User: What chemical problem does this site on the Sphingobacterium HPt domain-containing protein pose for a 75-residue minibinder?

Target: MNEEYTVIDPLTIQQNMMQNTELIRQFLELYLVQIPVDFAALTEAMGNGQQTEISSKAHHIKPTMEYIGASHLREQLQELETAAKNDADMATLQKLYAPLKKQFSSLLSEISRYLQNL

Starting binder: ETVAERLSPEQRRLRRIAREEAVRIARRLLRAFPGNPQALAMLEGMYEHFFGEDDGEDEELKREFREILARQRSA

In silico complex, binder last:
Amino acid sequence: MNEEYTVIDPLTIQQNMMQNTELIRQFLELYLVQIPVDFAALTEAMGNGQQTEISSKAHHIKPTMEYIGASHLREQLQELETAAKNDADMATLQKLYAPLKKQFSSLLSEISRYLQNL
Amino acid sequence: ETVAERLSPEQRRLRRIAREEAVRIARRLLRAFPGNPQALAMLEGMYEHFFGEDDGEDEELKREFREILARQRSA
């Protein structure tokens, strides 16, 4: 791609949505609103220290990352989900969560920029 | 059930709006791409995302989405 995208993958987005620009716009507009809601729920679960909730909220986000080609975020969410299912302590879960948190604003920025360039 | 009990009335309203939009996208996928494996994969993922937890709410939307999935699978 001629624009630099380090979190999302425009080729994956195009393939997953059959190169249909209006479908891409509809999907991304829906998820641009939904992704912050989903991450806020994960952040709340982290703050509550509830491993079952952390696993559930991480699981909930993964498919969206796949649709937009955010493969690294999907892998990180999988690691967090698995560790939470195995009752890892919160210190471990916080270490796994930190890189997700750092990438969140870049994720939203890239989705917004991609939408503007359609 | 317990997830629905944690949501405020405003959060429930926003979730319903998102579910309504998800159904609109699902109708577009079925109409534009009948039998398409990528469209089916998208529908399955969206179904899990918006309706995967059984909260007992928006059952008419859930049923409509499920009918679209069934039509896409058999198209």
């Amino acid at each position: 791609m001629n624009e630099e995208y380090t979190v999302i993958d425009p080729l994956t987005i195009q393939q997953n949505m059959m190169q249909n620009t209006e479908l891409i716009r509809q999907f991304l507009e829906l998820y641009l609103v939904q992704i912050p809601v989903d991450f806020a729920a994960l952040t709340e679960a982290m703050g509550n220290g509830q491993q079952t909730e952390i696993s559930s909220k991480a699981h909930h986000i993964k498919p969206t990352m796949e649709y937009i080609g955010a493969s690294h975020l999907r892998e990180q969410l999988q690691e967090l989900e698995t560790a939470a299912k195995n009752d890892a302590d919160m210190a471990t879960l916080q270490k796994l969560y930190a890189p997700l948190k750092k990438q969140f604003s870049s994720l939203l920025s890239e989705i917004s920029r991609y939408l503007q360039n359609l | 059930e317990t997830v629905a009990e944690r949501l405020s009335p405003e959060q429930r309203r926003l979730r319903r709006i998102a579910r309504e939009e998800a159904v609109r996208i699902a109708r577009r996928l079925l109409r534009a791409f009948p039998g398409n494996p990528q469209a089916l994969a998208m529908l399955e993922g969206m179904y899990e995302h918006f309706f995967g937890e059984d909260d007992g709410e928006d059952e008419e939307l859930k049923r409509e989405f499920r009918e679209i999935l069934a039509r896409q699978r058999s198209a």

Model: The binder has to cover a mostly helical surface where greasy side chains, including the target's M18, L23, F27 and L30, lie among amides and acids. Burying the greasy groups is generally favorable, but polar neighbors that lose water need new partners. Every structure and binding effect here is computed, not measured. Each mutant is compared with the baseline, the best design so far, and changes always refer to binder residues.

User: R6, in a binder loop, forms a salt bridge with target E53. Does R6I send predicted binding up, down, or leave it flat?

Model: Flat. I6 finds no lasting partner, while binder Q38 gains a hydrogen bond to the target's Q15 backbone and binder H49 meets target Q34. The salt bridge seems dispensable, and the baseline stays.

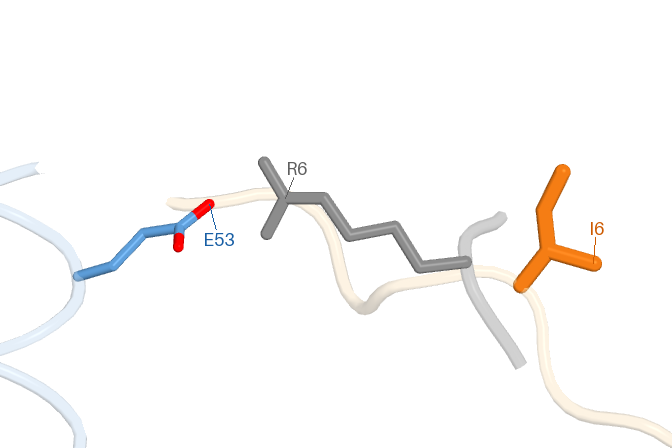
R6I near target E53, with the old side chain gray, the new one orange and target residues blue. These views use one predicted model apiece and draw its polar contacts as dashes; the description keeps to bonds found in a majority of the models.

User: L29, in helix 1, rests against target L23. L29N would impair recognition: true?

Model: True, predicted recognition is severely impaired. No reliable pose emerges, so the new contacts are unknown. A polar amide is probably a poor substitute in a contact between two leucines.

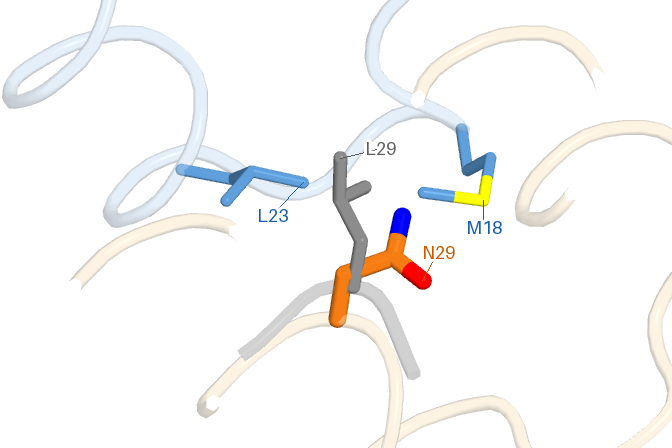
L29N with target M18 and L23.

User: R28, in helix 1, lies against target Q26 and hydrogen-bonds to it. F50, in helix 2, touches target L30, Y31 and Q34. Does R28T+F50Y improve binding?

Model: Yes, by a large predicted margin, and this becomes the baseline. T28 keeps the hydrogen bond, and Y50 keeps target L30 and Q34. Binder I25 and M42 gain target F27 and Y67 respectively, while binder H49 loses its packing against target Y31 and its hydrogen bond to T64. The helices may settle more snugly, but neither change can be credited alone.

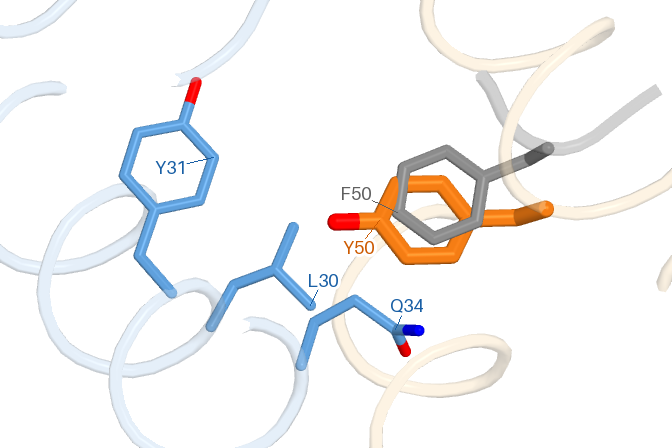
F50Y with target L30, Y31 and Q34.

User: A18, in helix 1, grazes target L30, V33 and Q34, and M46, in helix 2, sits against target F27. Up, down, or flat for A18H+M46Y?

Model: Far down in predicted binding. The complex is too uncertain to assign contacts. Either new ring might crowd the interface, and this pair cannot tell us which.

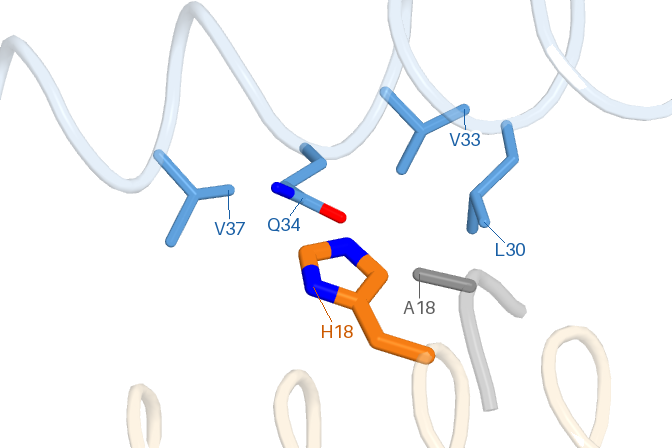
A18H with target L30, V33, Q34 and V37.

User: The binder's loop residue F33 covers target M18 and N20. Is it true that F33K would impair recognition?

Model: True, recognition is predicted to weaken. K33 still reaches M18 but loses N20. A flexible, charged chain probably covers this target loop less well than a flat ring.

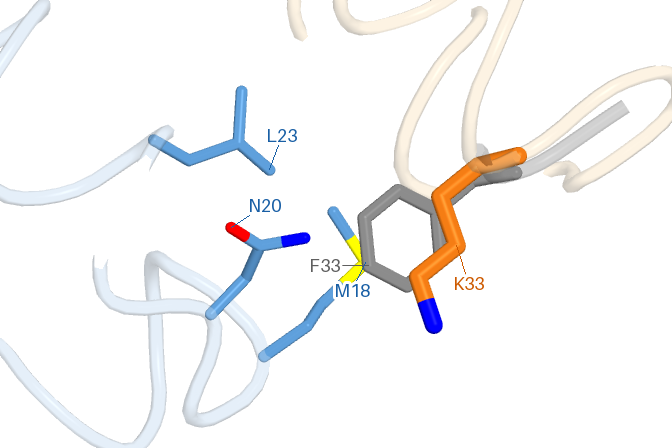
F33K with target M18, N20 and L23.

User: In helix 1, I25 contacts target Q26, F27 and L30, while A32 brushes target N20. Does I25M+A32G improve binding?

Model: No, predicted binding is much worse. M25 keeps Q26 and F27 but loses L30, and G32 has no stable contact. Binder Q11 picks up target A40, while binder L14 leaves target V33. Methionine may fit less well than branched isoleucine, or glycine may loosen the helix; the effects are not separated.

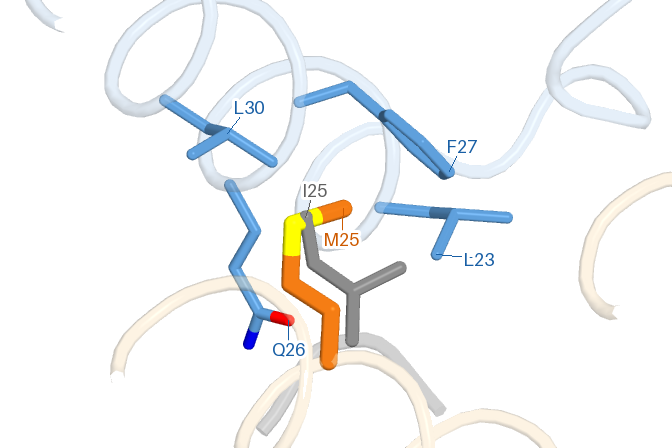
I25M with target L23, Q26, F27 and L30.

User: L14, in helix 1, touches target V33 and V37, and A18 only skims target L30, V33 and Q34. Is L14V+A18Y up, down, or flat?

Model: Flat, as modelled. Y18 lies across target L30, V33, Q34 and V37, while V14 retains only V37. A gain at one position might offset a loss at the other. Neither change is kept.

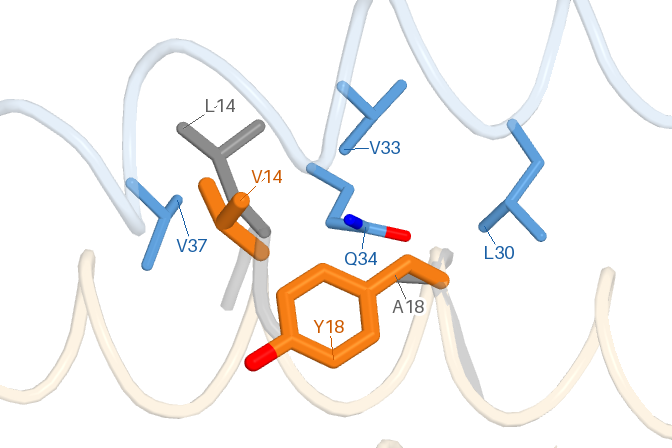
L14V+A18Y with target L30, V33, Q34 and V37.

User: M46A shortens the helix 2 side chain that meets target F27. It would impair recognition: true?

Model: True, and the predicted loss is large. A46 makes no persistent contact with the target. Removing most of the methionine likely leaves a gap beside the F27 ring.

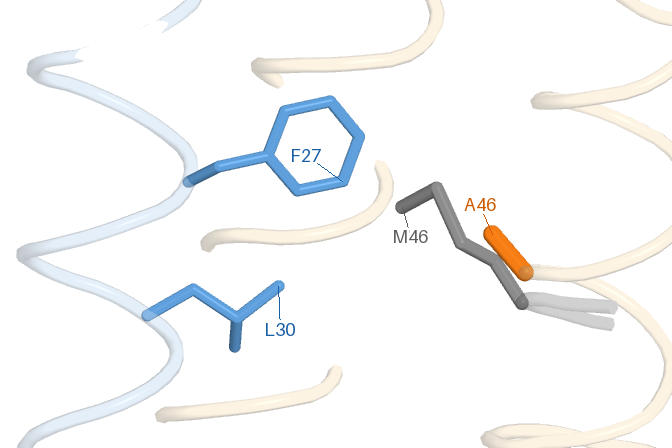
M46A with target F27 and L30.

User: E21, in helix 1, leans on target L30 and lies close to target E29. Does E21S improve binding?

Model: Yes, predicted binding improves, and E21S joins the baseline. S21 still touches L30. The likely benefit is removing a long side chain that holds its negative charge near that of E29.

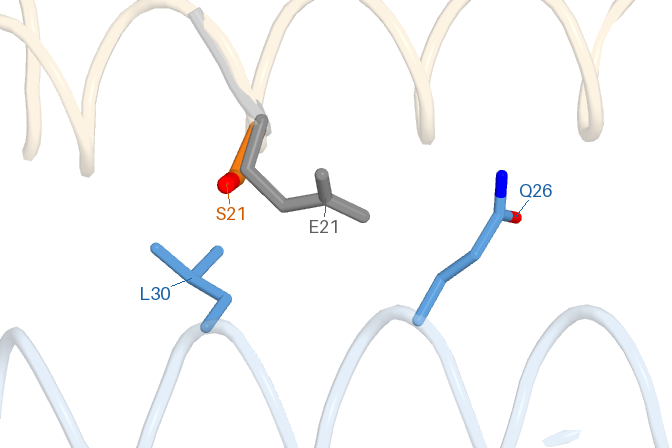
E21S with target Q26 and L30.

User: S21 now contacts target L30. Up, down, or flat for S21D?

Model: Flat in the prediction, so serine stays. D21 keeps L30, though binder T28 loses target L23. Negative charge is evidently tolerated here, which suggests that glutamate's drawback involves its longer reach.

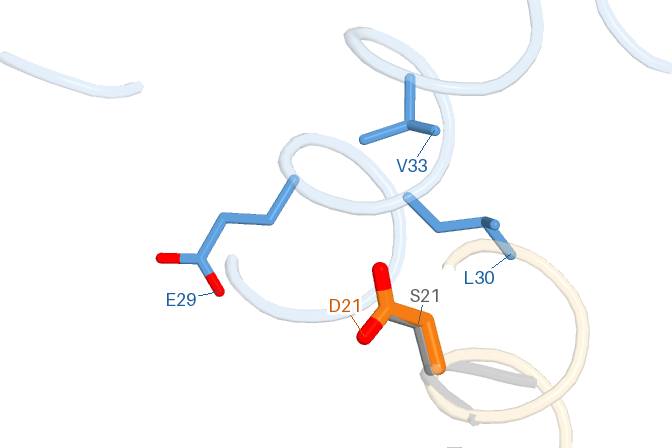
S21D with target E29, L30 and V33.

User: Binder F33 lies over target M18 and N20, and binder M46 against target F27. Would F33A+M46Y impair recognition?

Model: Yes, computed recognition falls sharply. A33 hardly reaches M18, while Y46 contacts target F27 and L30 and hydrogen-bonds to Y31. Binder T28 gains packing against target Q26, but binder L14, M42 and H49 lose target V33, Y67 and Q34 respectively. Uncovering the loop, wedging in a tyrosine, or both could outweigh the new contacts.

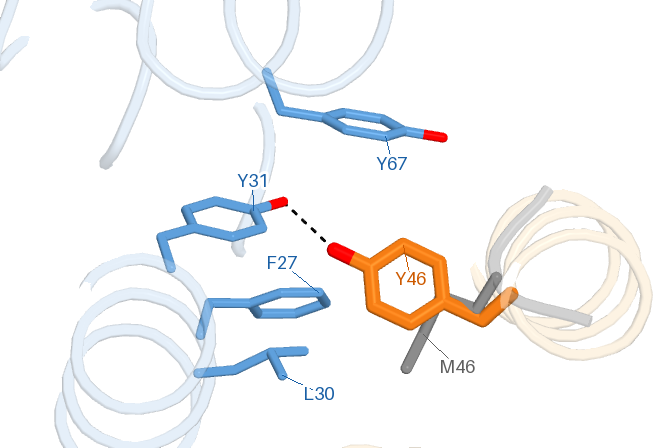
M46Y with target F27, L30, Y31 and Y67.

User: Binder A18 makes only glancing contact with target L30 and V33. Does A18I improve binding?

Model: Yes, it is predicted to bind better, and A18I is carried forward. I18 engages target L30, V33, Q34 and V37. Binder Q38 gains a hydrogen bond to the target's Q15 backbone, although binder L14 and I17 lose target V33, and binder H49 loses target Q34. A branched hydrocarbon probably fills a largely nonpolar space that alanine leaves open.

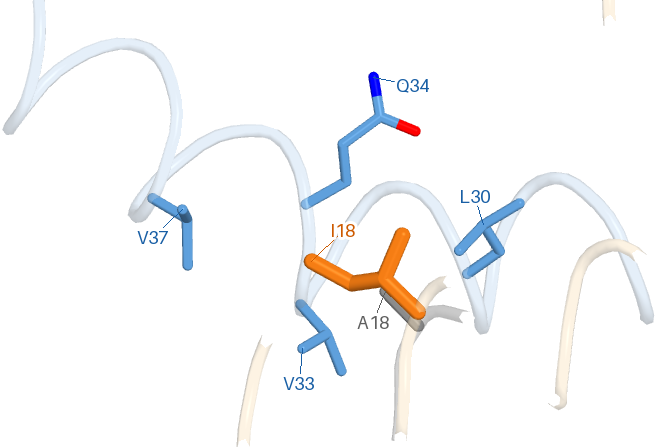
A18I with target L30, V33, Q34 and V37.

User: Binder S21 touches target L30. Q38, in helix 2, touches target M18 and hydrogen-bonds to the backbone of Q15 and N16. Up, down, or flat for S21R+Q38I?

Model: Predicted binding is flat. R21 keeps L30 and hydrogen-bonds to the target's E29 backbone, I38 retains only M18, and binder R24 settles against target Q26. Gains may balance losses, or these hydrogen bonds may add little.

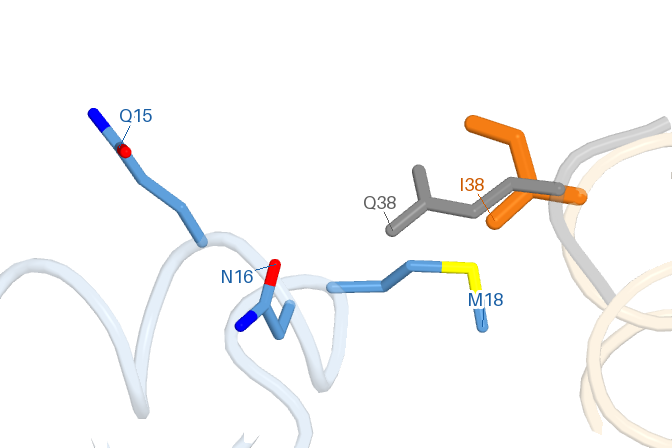
Q38I with target Q15, N16 and M18.

User: In helix 1, R24 brushes target Q26 and L29 presses on target L23. R24Q+L29V would impair recognition: true?

Model: Not true; modelled recognition holds steady. Q24 still brushes Q26, and V29 keeps L23. Binder A39 and M42 gain target M18, with M42 also reaching L23, while binder Q38 loses its bond to target N16. Unlike asparagine, valine keeps position 29 hydrophobic, which may be what counts.

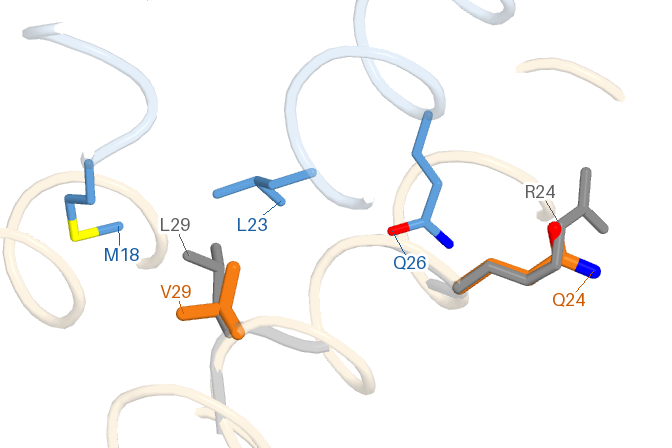
R24Q+L29V with target M18, L23 and Q26.

User: A32, at the end of helix 1, just reaches target N20. Does A32D improve binding?

Model: No, it is predicted to be roughly neutral. D32 sits near the like charge of target E22, and binder T28 loses contact with that glutamate. Water may screen the repulsion at this edge.

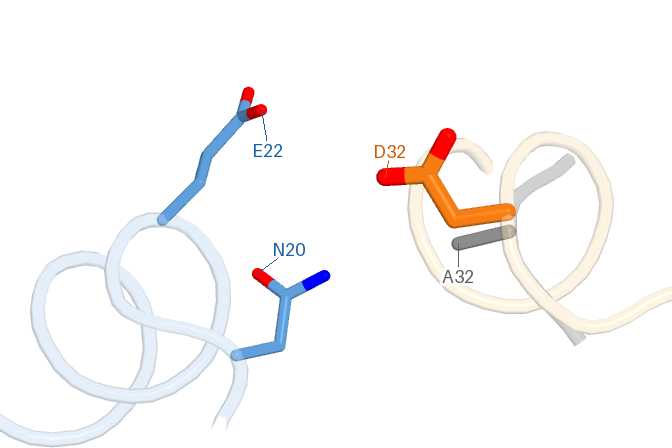
A32D with target N20 and E22.

User: Binder R24 has only a light contact with target Q26. Up, down, or flat for R24S?

Model: Flat, by the prediction. S24 hydrogen-bonds to Q26, while binder Y50 loses target L30. An exposed hydrogen bond may earn little because it replaces one to water.

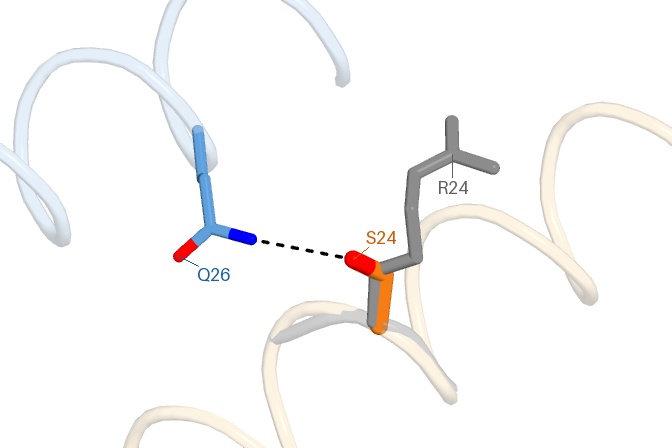
R24S with target Q26.

User: A39, in helix 2, grazes target M18. Is it true that A39F would impair recognition?

Model: True, recognition is expected to suffer. F39 contacts target M17, M18 and L23, but binder Q38 loses M18 and its bonds to the target's Q15 and N16 backbone. The ring seems to displace its neighbor. Since the mutant containing Q38I tolerates losing those bonds, crowding is the likelier cause.

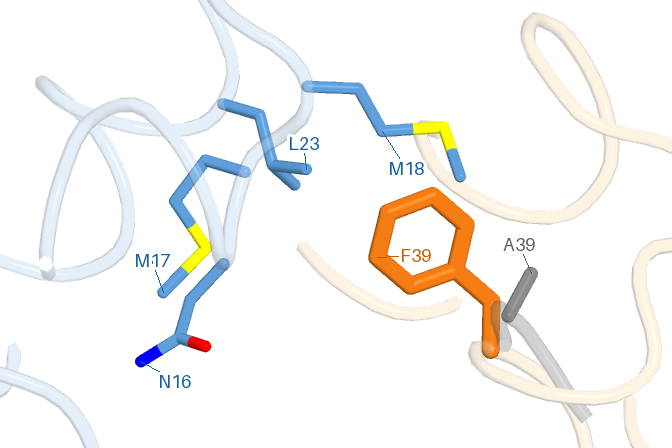
A39F with target N16, M17, M18 and L23.

User: Binder I18 spans target L30, V33, Q34 and V37. Does I18V improve binding?

Model: No, computed binding is about the same, and isoleucine stays. V18 keeps L30 and Q34 but gives up V33 and V37, suggesting that a smaller branched side chain fills enough of the space.

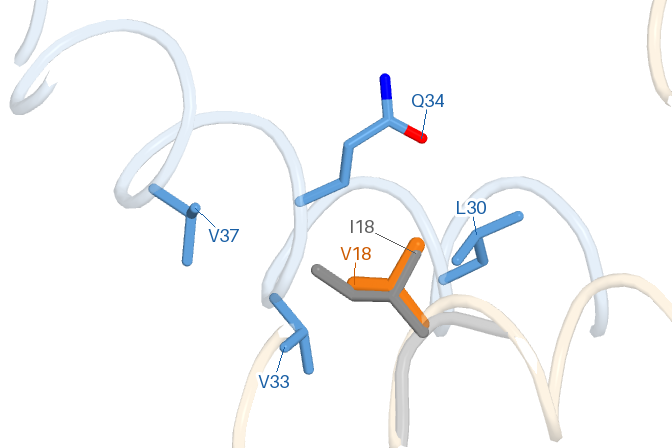
I18V with target L30, V33, Q34 and V37.

User: Binder A32 lightly touches target N20. Up, down, or flat for A32S?

Model: Flat in predicted binding, so alanine stays. S32 touches N20 just as lightly. Together with A32D, this suggests that the target asks little of this side chain.

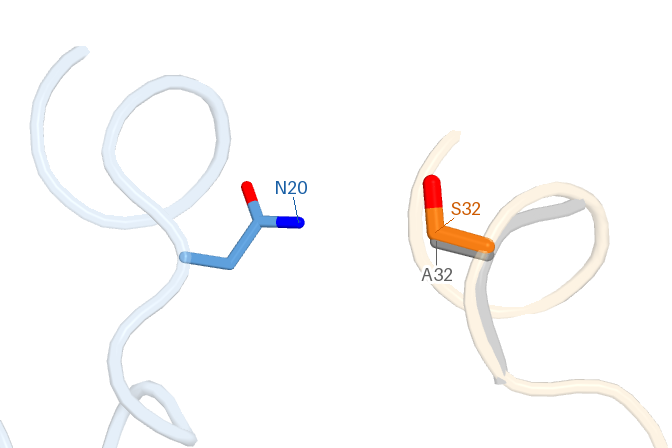
A32S with target N20.

User: Which design ranks best overall?

Model: The baseline carrying A18I+E21S+R28T+F50Y, which is predicted to bind far better than the start and has a confidently modelled interface.

Its sequence: ETVAERLSPEQRRLRRIIRESAVRIARTLLRAFPGNPQALAMLEGMYEHYFGEDDGEDEELKREFREILARQRSA

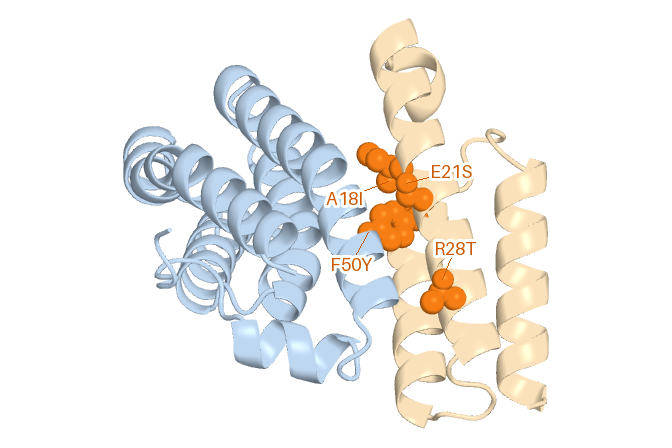
The whole final complex, with the target pale blue, the binder pale orange and the side chains that differ from the start as orange spheres.

User: What does this target want from a binder?

Model: The predictions favor well-fitted nonpolar side chains along both helices. On helix 1, that means isoleucine or valine at 18 against target L30 and Q34, isoleucine at 25 over target F27 and L30, and a hydrophobic residue at 29 against target L23. Binder F33 covers the target's M18 and N20 loop, and on helix 2, M42 and M46 meet target F27.

Polar contacts surround that core. Binder T28 and Y50, favored as a pair, hydrogen-bond to target Q26 and Q34. Binder R31 pairs with target E22, H49 with target H60, and Q38 with the target backbone. Binder positions 6, 24 and 32 tolerate several changes, and 21 does better with serine or aspartate than with glutamate.

The predictions argue against asparagine at 29, lysine at 33, a bulky ring at 39 and alanine at 46. Tyrosine at 46 and the changes A18H, F33A, I25M and A32G are suspect, though each appears only in combination. Extra contacts alone do not ensure better predicted binding: the favored side chains fill the available space without crowding their neighbors.